# Editing a minibinder against a bacterial amidase

The surface this binder covers on its target, a bacterial N-acetylmuramoyl-L-alanine amidase, spans a helix and neighbouring strands, with hydrophobic side chains bordered by charged ones. All structures and outcomes here reflect how a structure prediction model sees the interface, and none comes from an experiment.

Target sequence: MIPKRETTERVVVHFTGNGEEDMDSIRAEHEARGLPEVGFHFFIDAEGKLFMGRHQSRVGAHHPEFDAISIGVCVIGDRFFLNEEQELAMILLMDKLRADYPQAEKVNYVYRQPTG

Starting binder, 91 residues: SKMSDIEVLQEAAKIIREIFRAIEARGKKIDPEAKRLLRKKLVEIVRLFREDGPSEAKVKVRSDVAAILQTDDEELIDLIVDIVMRRLGKQ

A model of the two together, with the target as the first chain:
């Protein structure tokens, strides 16, 4: 059983950039690494659809430094070229997370590394 | 079973987009704070509609939209309420 986080101090938003990754390839990569389930808690796909990954209460597998204290969001796209659907999805998801975790005031925006 | 939080957000996103397009089509601009309040309210309305049903949600929708927009454009308010009820009533 994947452990629950004891605290949630930040949200880490990972962008795939201009690569050809999608949710399926990322899930397959995580499965190939032996993860019991995908390491991100949420996805925003290229069309702006929202998906759950790992349950939001559990320790993630998306950032070596912050896994135990953060929510991990994976956005299929580039940080500076999101479409209107993705921008709205981000706003709504971040509002939900702010309500769920008022202590998570810090947000990191990073580009996804292939291992995690 | 109950609608997940993500399914609520996805449904709300479709409704929010349609509403803001309708407001823009009438040549109106909404300040950023009013947009933020309306967005949050619409997510709440979607959640309540799925939990409690449409009749009580309709009354709350109209009063909440009117209070946020601070407008006497009754046709715009009616249009927004109609969009919400149509989208939610088809689910």
């Amino acid at each position: 059983m994947i452990p629950k986080r004891e605290t949630t101090e930040r949200v880490v938003v990972h962008f795939t950039g201009n690569g050809e990754e999608d949710m399926d390839s990322i899930r397959a990569e995580h499965e190939a690494r032996g993860l019991p389930e995908v390491g991100f808690h949420f996805f925003i796909d290229a069309e702006g659809k929202l998906f759950m990954g790992r349950h939001q209460s559990r320790v993630g597998a998306h950032h070596p430094e912050f896994d135990a204290i953060s929510i991990g969001v994976c956005v299929i796209g580039d940080r500076f070229f999101l479409n209107e659907e993705q921008e709205l999805a981000m706003i709504l998801l971040m509002d939900k997370l702010r309500a769920d975790y008022p202590q998570a005031e810090k947000v990191n925006y990073v580009y996804r590394q292939p291992t995690g | 079973s109950k609608m997940s939080d993500i399914e609520v957000l996805q449904e709300a996103a479709k409704i929010i987009r349609e509403i803001f397009r309708a407001i823009e089509a009438r040549g109106k601009k909404i300040d950023p704070e009013a947009k933020r309040l309306l967005r949050k309210k619409l997510v709440e309305i979607v959640r309540l509609f799925r939990e409690d049903g449409p009749s009580e949600a309709k009354v709350k929708v109209r009063s909440d939209v009117a209070a946020i927009l601070q407008t006497d454009d009754e046709e715009l308010i009616d249009l927004i309420v109609d969009i919400v009820m149509r989208r939610l009533g088809k689910q």

Every edit is to the binder. Each candidate is built on and compared with the running best, initially the starting design.

## p.Asp5Thr, p.Gln10His, p.Arg39Pro

In binder helix 1, Asp5 forms a salt bridge with target Lys96, while Gln10 touches target Lys49 and hydrogen-bonds to the Leu50 backbone. Arg39, in helix 2, lies against target Ile91 and Leu92. What happens when all three change?

Prediction: Predicted affinity decreases sharply, and the model cannot place the binder reliably. Threonine gives up the charge and proline may distort helix 2, but their effects cannot be separated from histidine's.

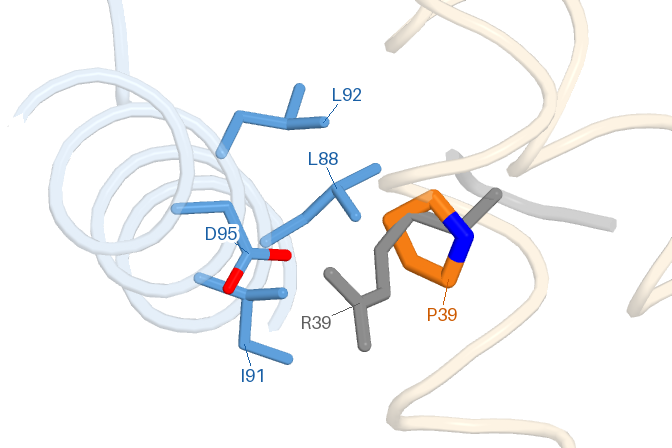
The p.Arg39Pro edit near target Leu88, Ile91, Leu92 and Asp95, with the old side chain gray, the new one orange and target residues blue. Here and below, any dashes link polar atoms that lie close in one sampled model; the text goes by what most predictions agree on, which may be fewer bonds.

## p.Asp5Glu, p.Ala13Gly, p.Arg39Leu

Binder Asp5 pairs with target Lys96, Ala13 in helix 1 rests on target Leu88, and Arg39 meets target Ile91 and Leu92. How do glutamate, glycine and leucine compare?

Prediction: The candidate is predicted to diminish binding greatly, with no dependable arrangement emerging. Glycine could loosen the helix, though the other edits may contribute.

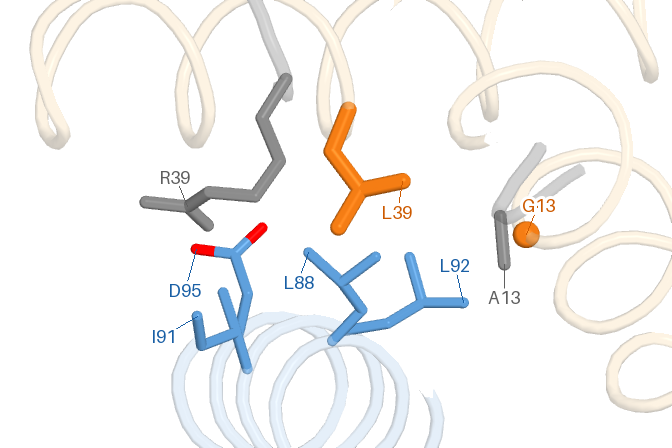
The p.Arg39Leu and p.Ala13Gly edits beside target Leu88, Ile91, Leu92 and Asp95.

## p.Asp5Glu, p.Arg17Lys, p.Arg39Ala

Binder Arg17, in helix 1, touches target Glu85, and Asp5 pairs with target Lys96. What if both keep their charges while Arg39, against target Ile91 and Leu92, shrinks?

Prediction: Predicted affinity decreases steeply. Glu5 and Lys17 preserve their predecessors' contacts, but Ala39 misses target Ile91, and binder Ile16 loses target Leu92. Thinner hydrophobic coverage is a plausible cause.

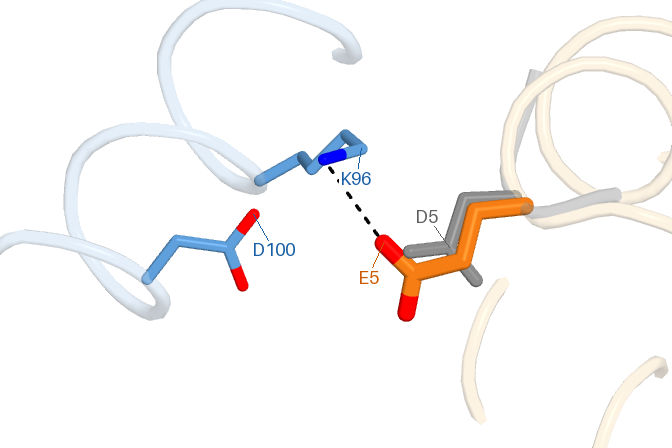
The p.Asp5Glu edit beside target Lys96 and Asp100.

## p.Gln10Leu, p.Ile16Ser, p.Arg17Thr

Along binder helix 1, Gln10 hydrogen-bonds to target Leu50, Ile16 covers target Leu88 and Leu92, and Arg17 meets target Glu85. What does rearranging these polar and nonpolar groups do?

Prediction: It is predicted to diminish binding severely, leaving the binder's placement uncertain. Leucine's side chain cannot hydrogen-bond and serine offers little hydrophobic surface, so either could matter.

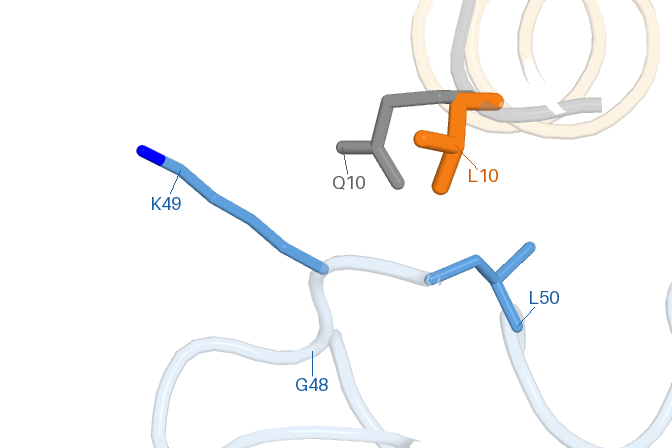
The p.Gln10Leu edit, overlaid on the earlier design's pose, near target Gly48, Lys49 and Leu50.

## p.Arg17Leu, p.Arg39Ile, p.Asp72Gln

Binder Arg17 touches target Glu85, Arg39 touches target Ile91 and Leu92, and Asp72 sits in a loop without lasting target contact. What follows from neutralizing all three?

Prediction: Predicted affinity increases, and this candidate becomes the running best. Leu17 spans target Glu84, Glu85 and Leu88, and Ile39 shifts to Leu88. Binder Arg36 gains target Ile91 and a salt bridge with Asp95, and binder Ile6 reaches target Lys96, although binder Ala13 and Ile16 lose target Leu88 and Leu92, respectively. Nonpolar packing around Leu88 may help, but no single edit can be credited.

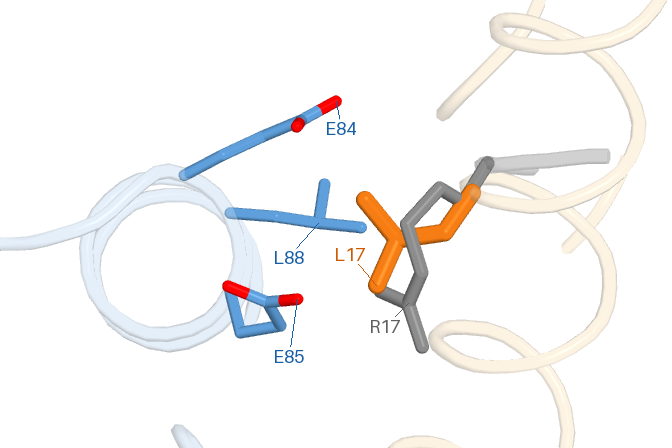
The p.Arg17Leu edit beside target Glu84, Glu85 and Leu88.

## p.Leu17Met, p.Arg21Pro, p.Ile39Leu

Binder Leu17 and Ile39 both contact target Leu88, while Arg21 in helix 1 forms salt bridges with target Glu84 and Glu85. How does this combination fare?

Prediction: A large decrease in predicted affinity comes with no trustworthy pose. Proline may disrupt helix 1, and the hydrophobic swaps might also fit poorly.

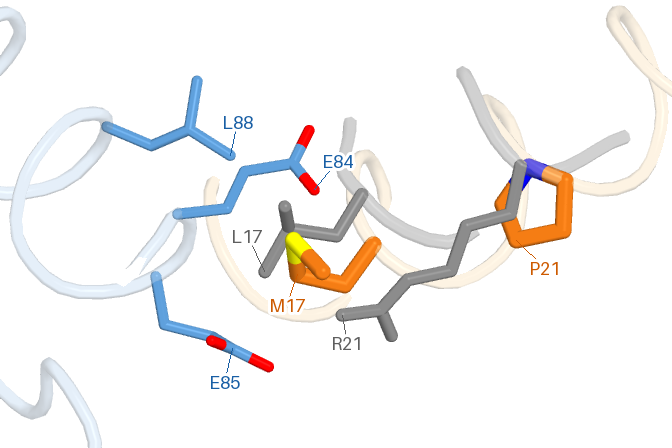
The p.Leu17Met and p.Arg21Pro edits near target Glu84, Glu85 and Leu88.

## p.Gln10Leu

Binder Gln10 leans on target Lys49 and hydrogen-bonds to the Leu50 backbone. What does leucine do here on its own?

Prediction: This edit is predicted to diminish binding drastically, and the model finds no convincing placement. The likely cost is covering a polar backbone group without supplying a hydrogen-bond partner.

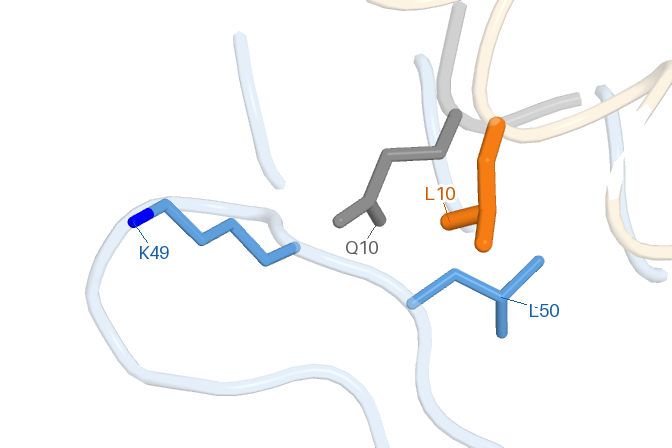
The p.Gln10Leu edit beside target Lys49 and Leu50.

## p.Gln10Ser, p.Leu17Ile, p.Arg36Glu

Binder Gln10 meets target Lys49 and Leu50, and Leu17 spans target Glu84, Glu85 and Leu88. Arg36, in helix 2, touches target Ile91 and pairs with Asp95. What results when all three are replaced?

Prediction: Predicted affinity decreases. Ser10 retains the hydrogen bond but loses target Lys49, Ile17 misses target Glu85, and Glu36 makes no lasting contact. Reversing the charge near target Asp95 may contribute.

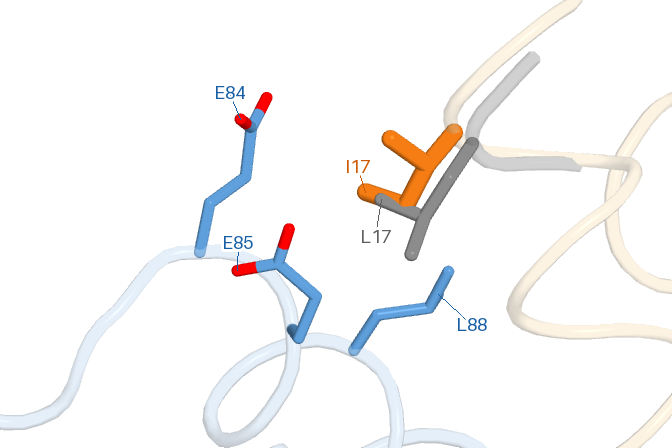
The p.Leu17Ile edit beside target Glu84, Glu85 and Leu88.

## p.Gln10Asn

Binder Gln10 touches target Lys49 and bonds to the Leu50 backbone. What does a shorter amide do?

Prediction: Asparagine is predicted to boost binding and joins the running best. It keeps the hydrogen bond and nestles against target Leu50 instead of Lys49, while binder Arg36 slips off target Ile91. The shorter reach probably fits this strand more snugly.

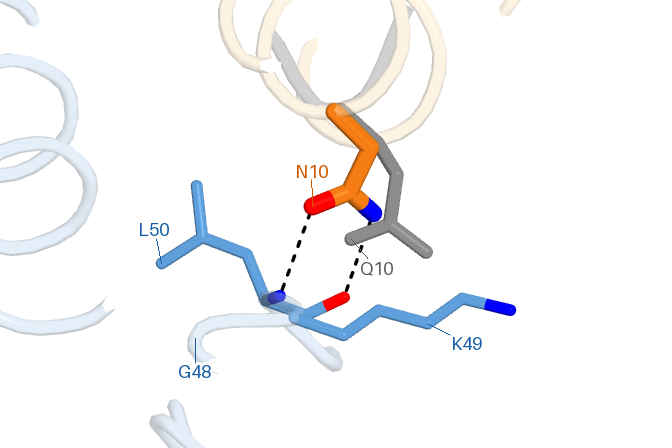
The p.Gln10Asn edit beside target Gly48, Lys49 and Leu50.

## p.Leu9Ile, p.Ala13Gly, p.Lys40Phe

Binder Leu9, in helix 1, sits among target Leu50, Leu92 and Lys96. Ala13 contacts target Leu88, and Lys40 in helix 2 grazes target Asp95. How does redistributing their bulk work out?

Prediction: The edits are predicted to diminish binding. Ile9 keeps the same partners, Phe40 covers target Ile91, Leu92 and Asp95, and binder Val43 reaches target Leu92, but Gly13 only brushes the target. Lost packing or helix stability at position 13 may outweigh the additions.

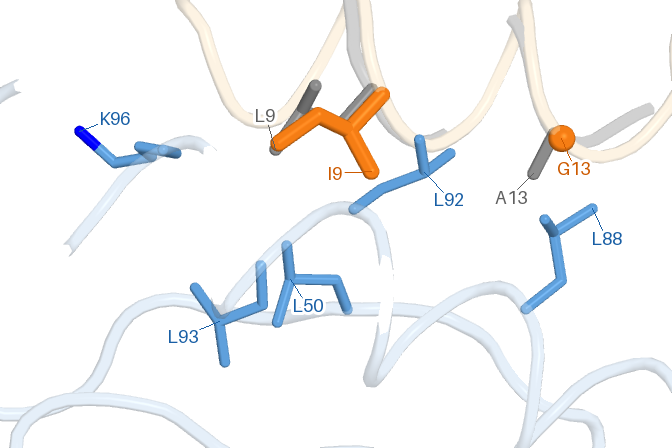
The p.Leu9Ile and p.Ala13Gly edits among target Leu50, Leu88, Leu92, Leu93 and Lys96.

## p.Ile6Val, p.Asn10Ser, p.Ala13Ile

In binder helix 1, Ile6 contacts target Phe42, Leu50, Met52 and Lys96, Asn10 bonds to target Leu50, and Ala13 meets target Leu88. What if the first two shrink and the third grows?

Prediction: Predicted affinity decreases markedly. Val6 trades target Lys96 for Phe51, Ser10 keeps only the hydrogen bond, and Ile13 reaches target Glu85, Leu88, Ala89 and Leu92. Binder Ile39 loses target Leu88, suggesting that the added bulk may displace it.

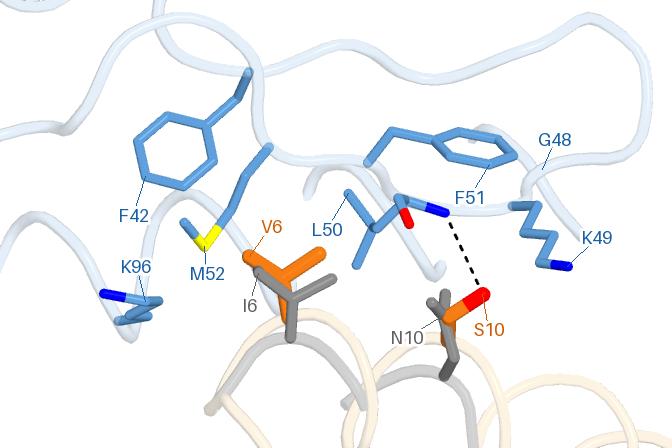
The p.Ile6Val and p.Asn10Ser edits near target Phe42, Lys49, Leu50, Phe51, Met52 and Lys96.

## p.Arg21Lys

Binder Arg21 forms salt bridges with target Glu84 and Glu85. How does lysine compare?

Prediction: Predicted affinity is essentially unchanged, so the running best stays. Lys21 makes no persistent contact, and binder Leu17 loses target Glu84. These salt bridges apparently contribute little.

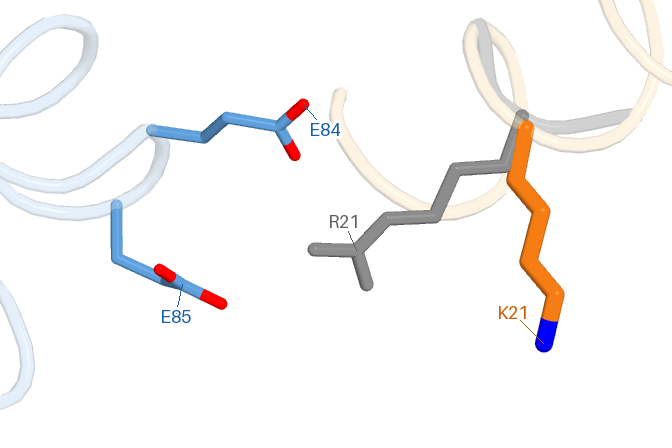
The p.Arg21Lys edit near target Glu84 and Glu85.

## p.Leu17Arg, p.Pro32Asp, p.Gly89Lys

Binder Leu17 spans target Glu84, Glu85 and Leu88, whereas Pro32 in helix 2 and Gly89 in helix 4 have no regular target partners. What do charges at these positions do?

Prediction: Predicted affinity holds about level, and the edits are not kept. Arg17 touches target Glu85 and Leu88, binder Arg21 loses its bridge to target Glu84, and Asp32 and Lys89 remain unengaged. Arginine's long stem may stand in for leucine.

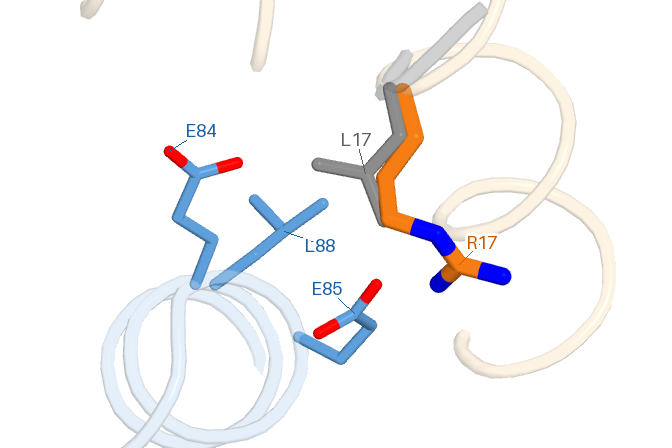
The p.Leu17Arg edit beside target Glu84, Glu85 and Leu88.

## p.Ile6Lys, p.Leu9Gly, p.Arg36Tyr

Binder Ile6 and Leu9 together cover target Phe42, Leu50, Met52, Leu92 and Lys96, while Arg36 now just skims target Ile91 and Asp95. What is the effect of replacing them?

Prediction: The combination is predicted to diminish binding heavily, and no reliable complex emerges. A charge at position 6 and no side chain at position 9 probably undo the hydrophobic packing.

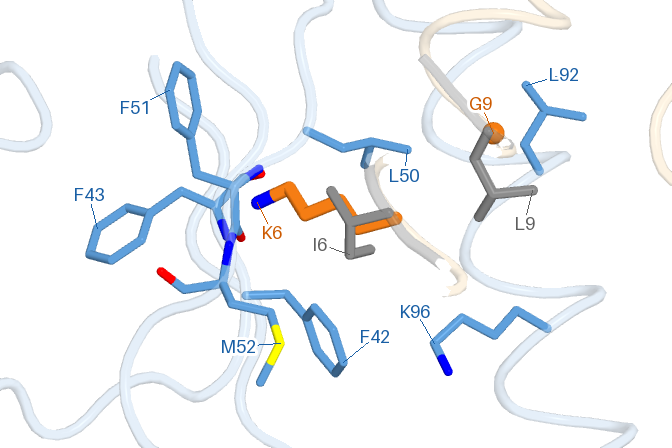
The p.Ile6Lys and p.Leu9Gly edits, overlaid on the earlier design's pose, near target Phe42, Leu50, Met52, Leu92 and Lys96.

## p.Leu42Met, p.Glu56Ala, p.Ala66Ser

Binder Leu42 in helix 2, and Glu56 and Ala66 in helix 3, make no sustained target contact. What happens when they change together?

Prediction: Predicted affinity increases, giving a new running best. The new residues also stay off the target, yet binder Arg36 regains target Ile91 and binder Ile39 reaches target Leu92. Helix 2 may settle differently, though the contacts do not reveal why.

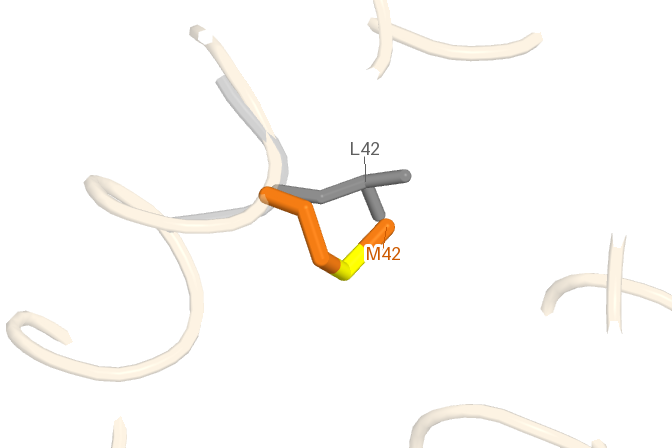
The p.Leu42Met edit, with no target residue close enough to draw.

## p.Asp5Val, p.Ile6Phe, p.Ile39Val

Binder Asp5 pairs with target Lys96, Ile6 contacts target Phe42, Leu50 and Met52, and Ile39 covers target Leu88, Ile91 and Leu92. How do these hydrophobic replacements fare?

Prediction: Predicted affinity decreases substantially. Val5 cannot form the salt bridge, Phe6 exchanges target Leu50 for Phe51 and Lys96, and Val39 misses target Ile91. Binder Arg36 also loses target Ile91 and Asp95. The damage may be shared across both helices.

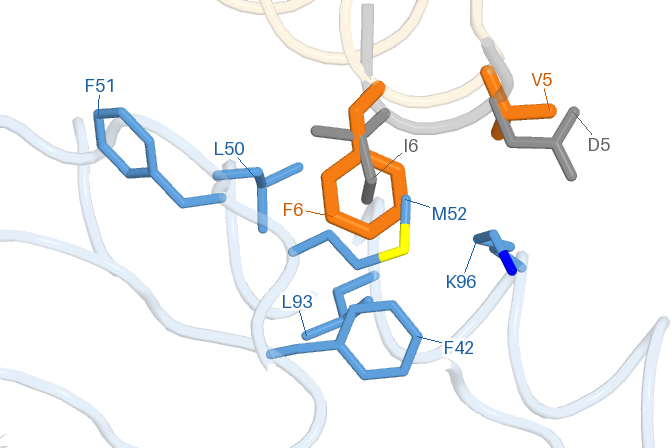
The p.Ile6Phe and p.Asp5Val edits near target Phe42, Leu50, Phe51, Met52 and Lys96.

## The resulting design

The overall best carries p.Gln10Asn, p.Arg17Leu, p.Arg39Ile, p.Leu42Met, p.Glu56Ala, p.Ala66Ser and p.Asp72Gln. It is predicted to bind far better than the starting design, with a confidently modelled interface.

Final sequence: SKMSDIEVLNEAAKIILEIFRAIEARGKKIDPEAKRLLIKKMVEIVRLFREDGPSAAKVKVRSDVSAILQTQDEELIDLIVDIVMRRLGKQ

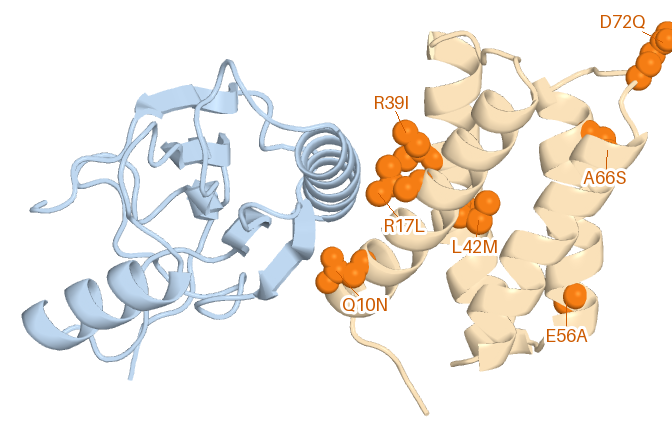
The whole final complex, with the target pale blue, the binder pale orange and side chains that differ from the start as orange spheres.

## What does this target want from a binder?

The predictions favor aliphatic side chains over the target's hydrophobic patch: binder Ile6 and Leu9 around target Leu50, Ile16 and a small Ala13 against target Leu88, and Ile39 across target Leu88, Ile91 and Leu92. The clearest preference is at binder position 10, where asparagine hydrogen-bonds to the target Leu50 backbone and leucine fares badly.

At the edges, the favored design pairs binder Asp5 with target Lys96 and binder Arg36 with target Asp95. Binder position 17 appears to accept leucine or arginine, and the salt bridges at position 21 seem dispensable.

The predictions discourage proline or glycine in the contacting helices, charge at position 6, extra bulk at 13 and smaller residues at 39, although each was tested only alongside other edits.